# Side-chain replacements in a minibinder against a YdhG-like protein

The target is a YdhG-like domain-containing protein from Flavobacteriales.

Target sequence: MKNTFKNSNEYILLFPEEVQQKLIELREIIHAEVPDLEEYIGYQMPAFRYKGKPLVYFAGYKKHIGFYPGAEGIRVFEEDFKQKGYKFSKGAVQFPIDQNIPAELVKKIVQFRAGEIDQKKS

Starting binder sequence: MPSLTEEEIEKLRAVARAAGDENPLGLRTIRSMIKSGRPSWDFAADVARDPFPDNEKVLAALQ

This is the structural model for those sequences.
């Protein structure tokens, strides 16, 4: 059997309904915030790229969503994560399934990441 | 263009061995990162740990 997801819809359908809803919600927030995003599967999990470069990755787990915006995307917003009580590490933050997706914070992180990519002149 | 060192790749292989069949999707991600060698270690370690939050063998392998 092919071990590669074709798209994030295939990935999302493997999860319990509660996790599916959170994954869909997060995907919609990210997609709406920055124009011209390409949704793809990277490392067997949902991702977006912006201007040909990885923007963010995200994944579902039993009790949380993993959000992976890059090390600077974590470092810059770590005080916000502390305020909300989220677990985070150098490259990841966890959004508990039993809480609302922090839409405004996600938008800020995604805008920051898009800005980083825009600042990298080719 | 790979950013993972040989030592870091071996840590990911050790995670895959330690995980067994606990989380098949998490294992697919780990194997994809090993094959490509491209993510930063900060990303790879965090992504590899998330599927196995209470697995002490996995946590030890990432040390």
């Amino acid at each position: 059997m092919k071990n590669t997801f074709k798209n994030s819809n295939e990935y999302i359908l493997l999860f319990p309904e509660e996790v599916q809803q959170k994954l869909i919600e997060l995907r919609e927030i990210i997609h709406a915030e920055v124009p011209d995003l390409e949704e793809y599967i990277g490392y067997q999990m949902p991702a977006f790229r912006y201007k040909g470069k990885p923007l963010v990755y995200f994944a579902g787990y039993k009790k949380h969503i993993g959000f992976y915006p890059g090390a600077e995307g974590i470092r810059v917003f770590e005080e916000d994560f502390k305020q909300k009580g989220y677990k985070f590490s150098k490259g990841a933050v966890q959004f508990p399934i039993d809480q609302n997706i922090p839409a405004e914070l996600v938008k800020k992180i995604v805008q920051f990441r898009a800005g980083e990519i825009d600042q990298k002149k080719s | 263009m790979p950013s993972l060192t040989e030592e870091e790749i071996e840590k990911l292989r050790a995670v895959a061995r330690a995980a067994g069949d606990e989380n098949p999707l998490g294992l697919r991600t780990i194997r994809s990162m090993i094959k490509s060698g491209r993510p930063s270690w900060d990303f790879a370690a965090d992504v590899a740990r998330d599927p196995f939050p209470d697995n002490e063998k996995v946590l030890a392998a990432l040390q």

All structures and binding outcomes described here are computed predictions, not measurements.

## 1. Phe43Val

Phe43Val, in helix 3 of the starting binder, is predicted to be strongly deleterious. The phenylalanine ring lies against target Tyr43, Met45, Tyr57 and Tyr68, whereas valine loses these partners and only grazes target Gly70 and Ala71. A small branched side chain probably cannot fill this largely aromatic site. The starting binder remains the template, the best design so far, on which the next is built.

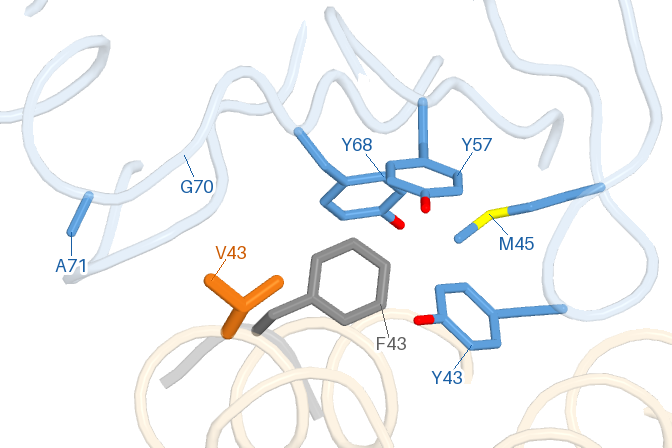
Phe43Val, with the old side chain in gray, the new one in orange, and target residues including Tyr43, Met45, Tyr57 and Tyr68 in blue. Here and below, any dashes link polar atoms that lie close in one sampled model; a bond that most other predictions lack is treated as absent in the text.

## 2. Asp46Ser

The helix 3 replacement Asp46Ser is predicted to stabilize the complex. Aspartate hydrogen-bonds to a target loop at Ser89 and the backbone of Gly91 and Ala92. Serine gives up the Ala92 bond but keeps the others and still rests against Gly91 and Ala92. Nearby, binder Asp50 gains a hydrogen bond to target His64, while binder Thr29 and Phe43 lose packing against target Tyr43 and Met45, respectively, and binder Arg49 loses its bond to target Ser89.

A small, neutral hydroxyl may suit the loop because it costs less to remove from water than a carboxylate. This design becomes the template.

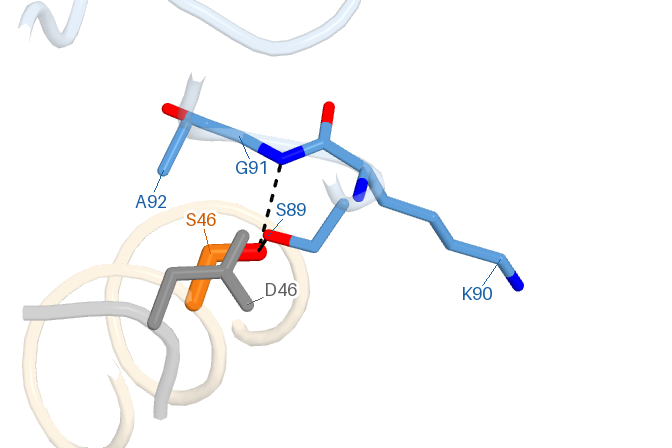
Asp46Ser beside target Ser89, Lys90, Gly91 and Ala92.

## 3. Met33Trp/Phe43Trp

Together, Met33Trp/Phe43Trp are predicted to destabilize the complex severely. In the template, Met33 of helix 2 touches target Tyr43, and Phe43 of helix 3 meets that same ring and target Tyr57. With both tryptophans, the binder cannot be placed reliably, so its new contacts are unknown. The bulky rings may overcrowd the area, but neither can be blamed individually.

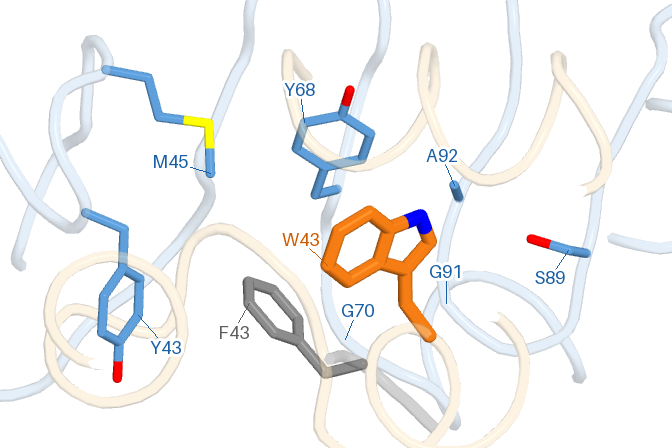
Phe43Trp laid onto the template's pose, near target Tyr43, Met45 and Tyr68.

## 4. Arg28Lys/Pro51Ala

The pair Arg28Lys/Pro51Ala is predicted to be beneficial. In binder helix 2, Arg28 lies along target Asn3, Phe5 and Gln44, hydrogen-bonding to Gln44 and the Asn3 backbone; lysine only brushes Thr4 and Gln44. In helix 3, alanine retains little of proline's contact with target Tyr61. Binder Thr29 regains its packing against target Tyr43.

These mostly reduced contacts do not explain the gain. Alanine may suit the helix better than proline, but neither replacement is tested alone. Both are carried forward with Ser46 as the new template.

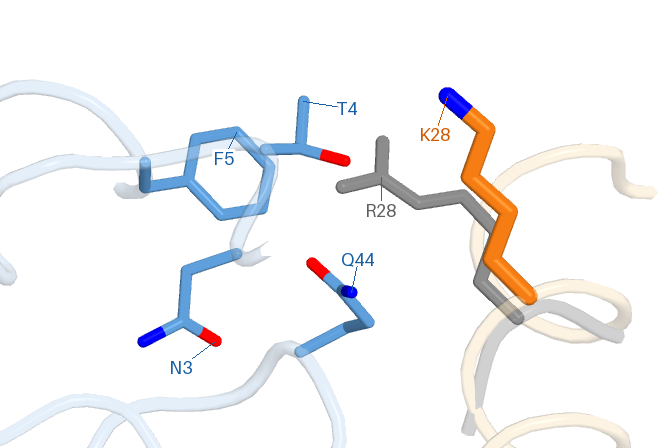
Arg28Lys with target Asn3, Thr4, Phe5 and Gln44.

## 5. Leu25Ile

Leu25Ile, in helix 2, is predicted to be neutral. Leucine sits against target Phe5, Leu14 and Phe15. Isoleucine exchanges Phe5 for Tyr11, and binder Lys28 settles against target Gln44. This hydrophobic patch appears to accept either isomer, and the template keeps leucine.

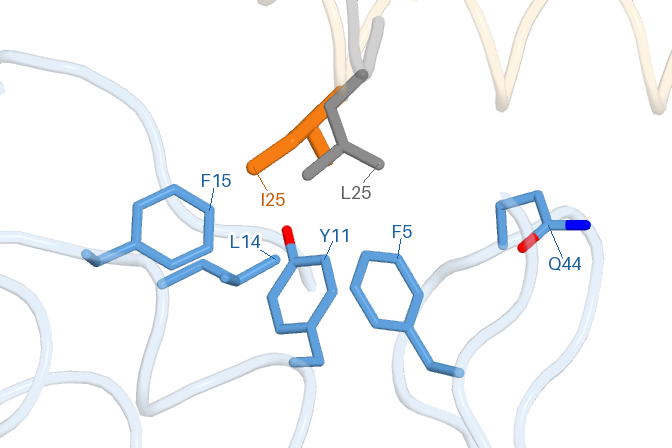
Leu25Ile among target Phe5, Tyr11, Leu14 and Phe15.

## 6. Asp50Asn

In helix 3, Asp50Asn is predicted to destabilize the complex. Aspartate fits against target Tyr61, His64 and Tyr68 and hydrogen-bonds to His64, Tyr68 and Gln94. Asparagine still touches Tyr61 and bonds to Tyr68 and Gln94, but loses His64; binder Val47 also parts from target Met45. Since the side chains are similar in size, the carboxylate is plausibly the better partner for the histidine. Asp50 stays.

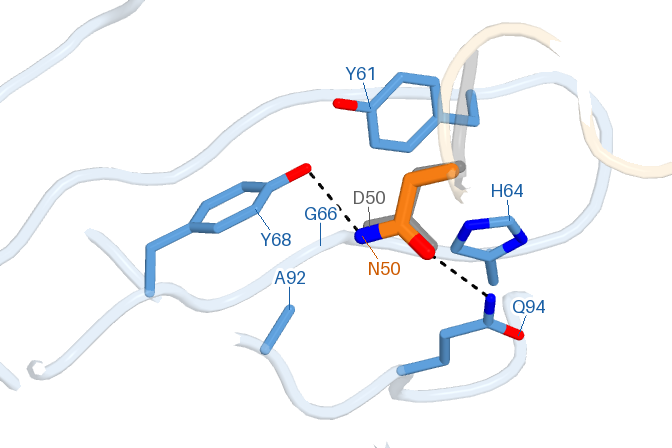
Asp50Asn with target Tyr61, His64, Tyr68 and Gln94.

## 7. Met33Ile

The prediction for Met33Ile in helix 2 is neutral. Both side chains lean on target Tyr43, and binder Lys28 adds contact with target Gln44. A medium-sized nonpolar residue seems sufficient beside this ring, whether flexible or branched. The template is unchanged.

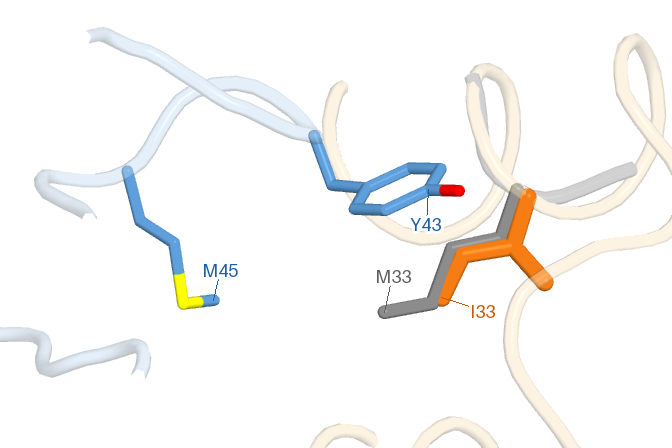
Met33Ile near target Tyr43 and Met45.

## 8. Asp42Asn

Asp42Asn, in helix 3, is predicted to leave the stability of the complex about the same. Aspartate and asparagine each lie against target Lys90. Although an acid next to a lysine suggests an attraction, the charge appears to contribute little here. The replacement is not kept.

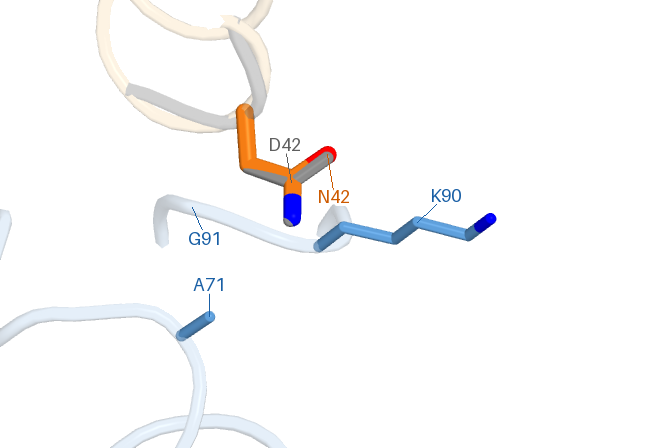
Asp42Asn beside target Ala71, Lys90 and Gly91.

## 9. Ser32Tyr

A deleterious effect is predicted for Ser32Tyr in helix 2. Tyrosine preserves serine's contact with target Tyr43 and also reaches target Met1, while binder Leu25 loses touch with target Phe15. The larger ring may shift how the helix sits, and contact with a potentially mobile chain end may offer little in return. The template retains serine.

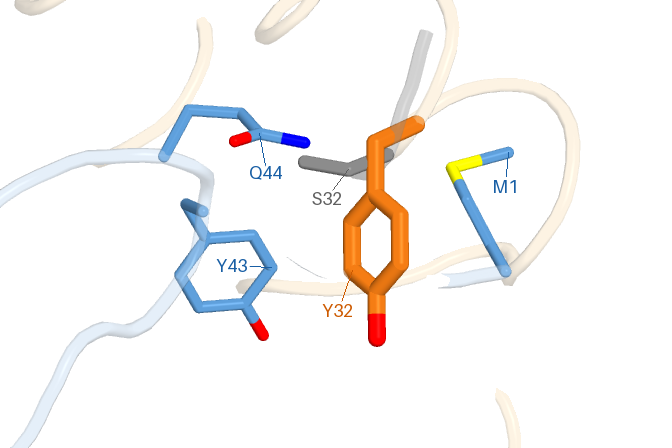
Ser32Tyr with target Met1, Tyr43 and Gln44.

## 10. Asn23Ile

Asn23Ile, in a binder loop, is predicted to destabilize the complex greatly. Asparagine only skims target Tyr61, and isoleucine has no persistent target partner, so the contacts do not account for so large an effect. Asparagine often supports turns and caps helices, and it may have such a role just ahead of helix 2. It stays in the template.

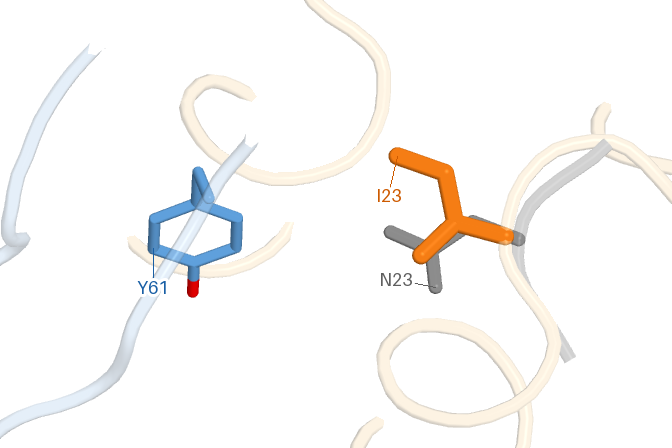
Asn23Ile near target Tyr61.

## 11. Pro39Val

The loop replacement Pro39Val is predicted to be neutral. Valine meets target Tyr43 as proline does. Binder Ser36 gains packing and a hydrogen bond with that tyrosine, while binder Val47 loses target Met45. Another compact nonpolar residue can apparently stand in for proline, but with no clear advantage it is not carried forward.

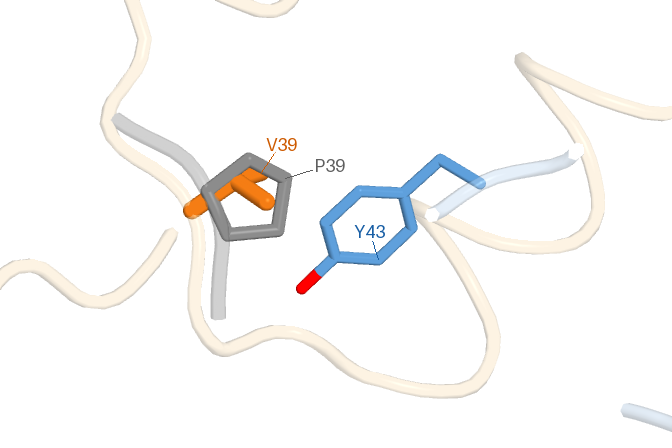
Pro39Val beside target Tyr43.

## 12. Pro39Phe

At the same loop position, Pro39Phe is predicted to be strongly deleterious. Phenylalanine also touches target Tyr43, and binder Ser36 gains the same contacts as in the valine design. The contacts therefore leave the difference unexplained; one possibility is that the large ring strains the loop between helices 2 and 3. Proline is retained.

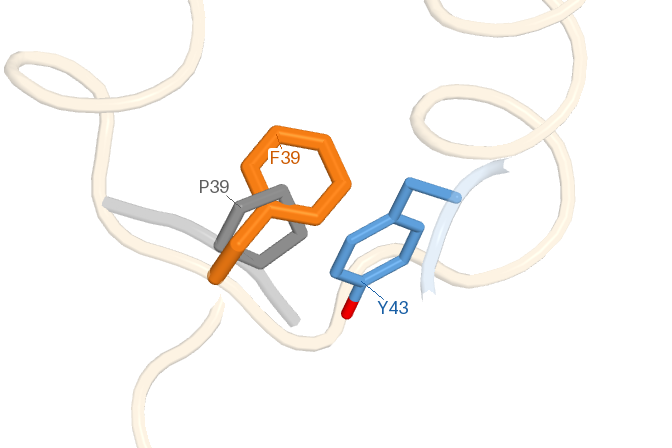
Pro39Phe beside target Tyr43.

## 13. Arg49Gln/Asp50Asn

Arg49Gln/Asp50Asn, at adjacent helix 3 positions, is predicted to be neutral overall. Arg49 has no lasting target contact in the template, and glutamine lightly touches target Ser89. Binder Asn50 bonds to target Tyr68 and Gln94 but loses His64, and binder Val47 again leaves target Met45. Because Asp50Asn alone is predicted to be deleterious, glutamine may offset its cost, although such a faint contact hardly shows how. Neither replacement is kept.

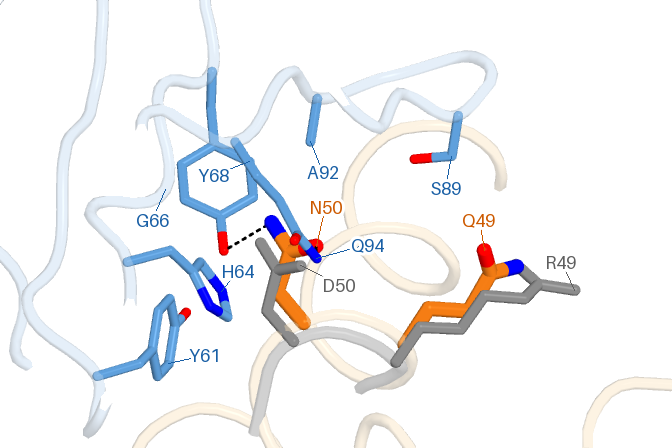
Arg49Gln/Asp50Asn with target Tyr61, His64, Tyr68, Ser89 and Gln94.

## 14. Arg38Lys/Asp50Asn

Combining a loop and a helix 3 replacement, Arg38Lys/Asp50Asn is predicted to destabilize the complex. Either basic residue at binder position 38 makes only glancing contact with target Tyr43. Asparagine once more holds target Tyr68 and Gln94 without His64, and binder Val47 loses target Met45. The outcome resembles that of Asp50Asn alone, suggesting that lysine changes little. The template stands.

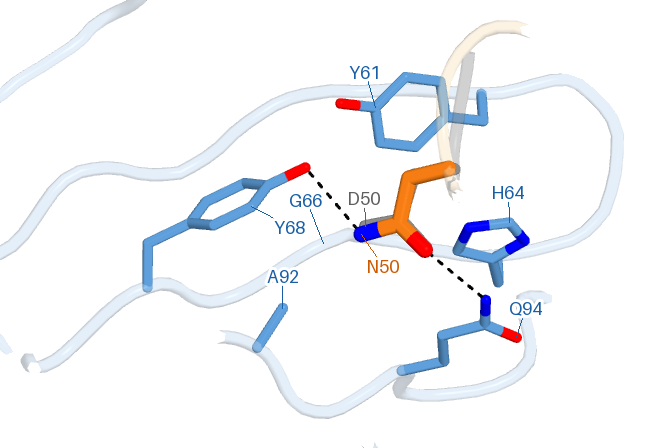
Asp50Asn from this pair, with target Tyr61, His64, Tyr68 and Gln94.

## 15. Leu25Gln/Thr29Val

The helix 2 pair Leu25Gln/Thr29Val is predicted to be deleterious. Glutamine keeps leucine's contacts with target Phe5 and Leu14, trades Phe15 for Tyr11, and hydrogen-bonds to the Gln44 backbone. Valine lacks the hydroxyl with which threonine bonds to the backbone of target Tyr43, and it lies against Gln44 and Met45 instead. Binder Ser32 shifts from target Tyr43 to Met1.

The cost could come from placing an amide in a hydrophobic patch, from losing threonine's bond, or from both. The pair is not adopted.

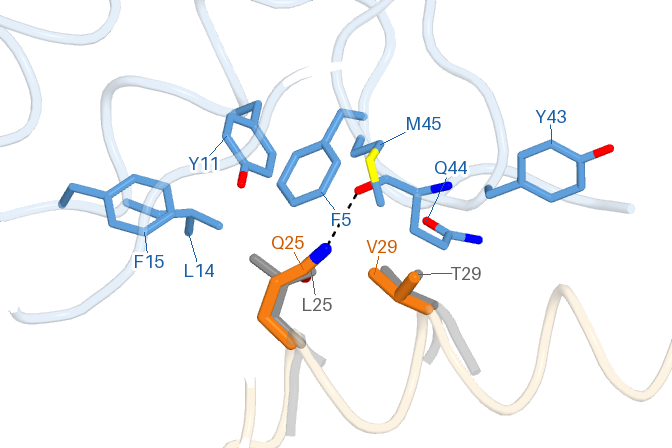
Leu25Gln/Thr29Val with target Phe5, Tyr11, Leu14, Phe15, Tyr43, Gln44 and Met45.

## 16. Leu25Ile/Asp50Asn

With Leu25Ile/Asp50Asn, spanning helices 2 and 3, the complex is predicted to be destabilized. Each replacement repeats its individual pattern: isoleucine exchanges target Phe5 for Tyr11, and asparagine loses target His64. As Leu25Ile alone is predicted to be neutral, the penalty probably comes from Asp50Asn. The template keeps leucine and aspartate.

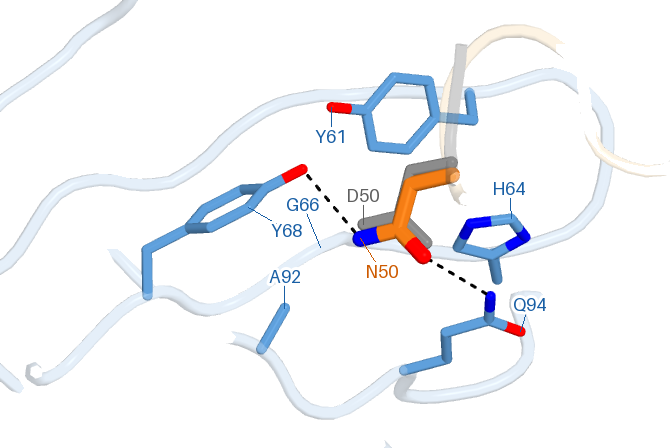
Asp50Asn in this design, near target Tyr61, His64, Tyr68 and Gln94.

## 17. Ala51Val

Ala51Val, in helix 3, is predicted to have a neutral effect. Valine rests against target Tyr61, which alanine scarcely reaches. Binder Lys28, Ser32 and Ser36 gain contacts with target Gln44, Met1 and Tyr43, respectively, while binder Leu25 loses target Phe15. Added contact does not necessarily improve predicted binding, and alanine stays.

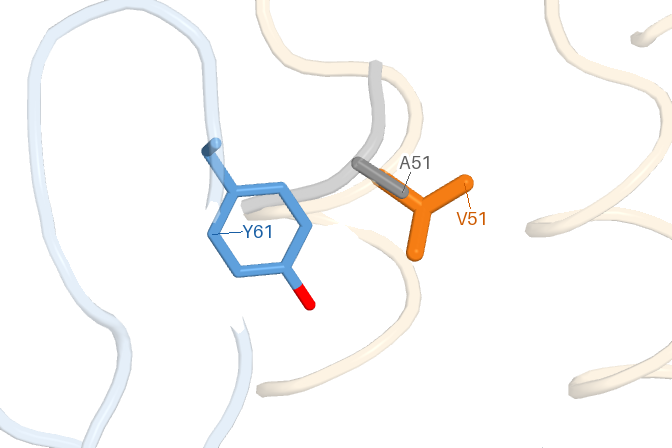
Ala51Val beside target Tyr61.

## 18. Ser46Tyr/Asp50Tyr

Ser46Tyr/Asp50Tyr, on one face of helix 3, is predicted to be severely deleterious. In the template, serine hydrogen-bonds to target Ser89 and Gly91, and aspartate to target His64, Tyr68 and Gln94. The new design yields no trustworthy bound arrangement. Tyrosine is probably too large for one or both polar sites, though the pair cannot show which. The template is unchanged.

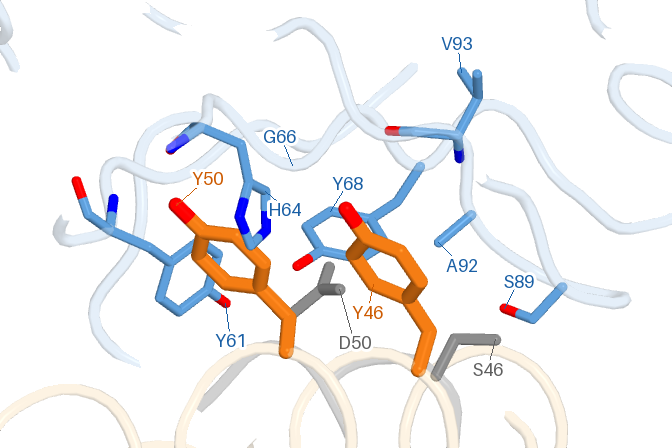
Ser46Tyr/Asp50Tyr laid onto the template's pose, near target Tyr61, His64, Tyr68, Ser89 and Ala92.

## The best design and what the target favors

Design 4, carrying Arg28Lys/Asp46Ser/Pro51Ala, is the best overall. It is predicted to bind far better than the starting binder, and its interface is modelled with confidence.

Final binder sequence: MPSLTEEEIEKLRAVARAAGDENPLGLKTIRSMIKSGRPSWDFAASVARDAFPDNEKVLAALQ

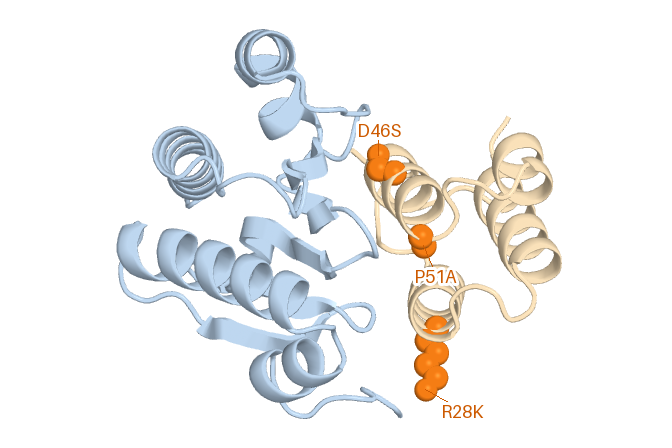
The final complex, with the target in pale blue, the binder in pale orange, and the Arg28Lys/Asp46Ser/Pro51Ala side chains as orange spheres.

On binder helix 3, the predictions favor phenylalanine at position 43 against target Tyr43, Tyr57 and Tyr68, with binder Val47 alongside on target Met45 and Tyr68. They also favor short polar side chains on this face: serine at 46 for the target's Ser89 to Ala92 loop, and aspartate at 50 for target His64, Tyr68 and Gln94.

On helix 2 and the following loop, they favor leucine or isoleucine at 25 for the patch around target Leu14 and Phe15. Target Tyr43 is surrounded by modestly sized binder residues: Thr29 bonding to its backbone, serine at 32, methionine or isoleucine at 33, and proline or valine at 39. Binder Lys28 and Ala51 are favored as a pair, and Asn23 is preferred to isoleucine despite its slight target contact.

The predictions disfavor shrinking binder Phe43 to valine, combining glutamine at 25 with valine at 29, and placing asparagine at 50, which is tolerated only alongside Arg49Gln among these designs. They also argue against added aromatic bulk, whether at 32 or 39 alone or at the pairs 33/43 and 46/50.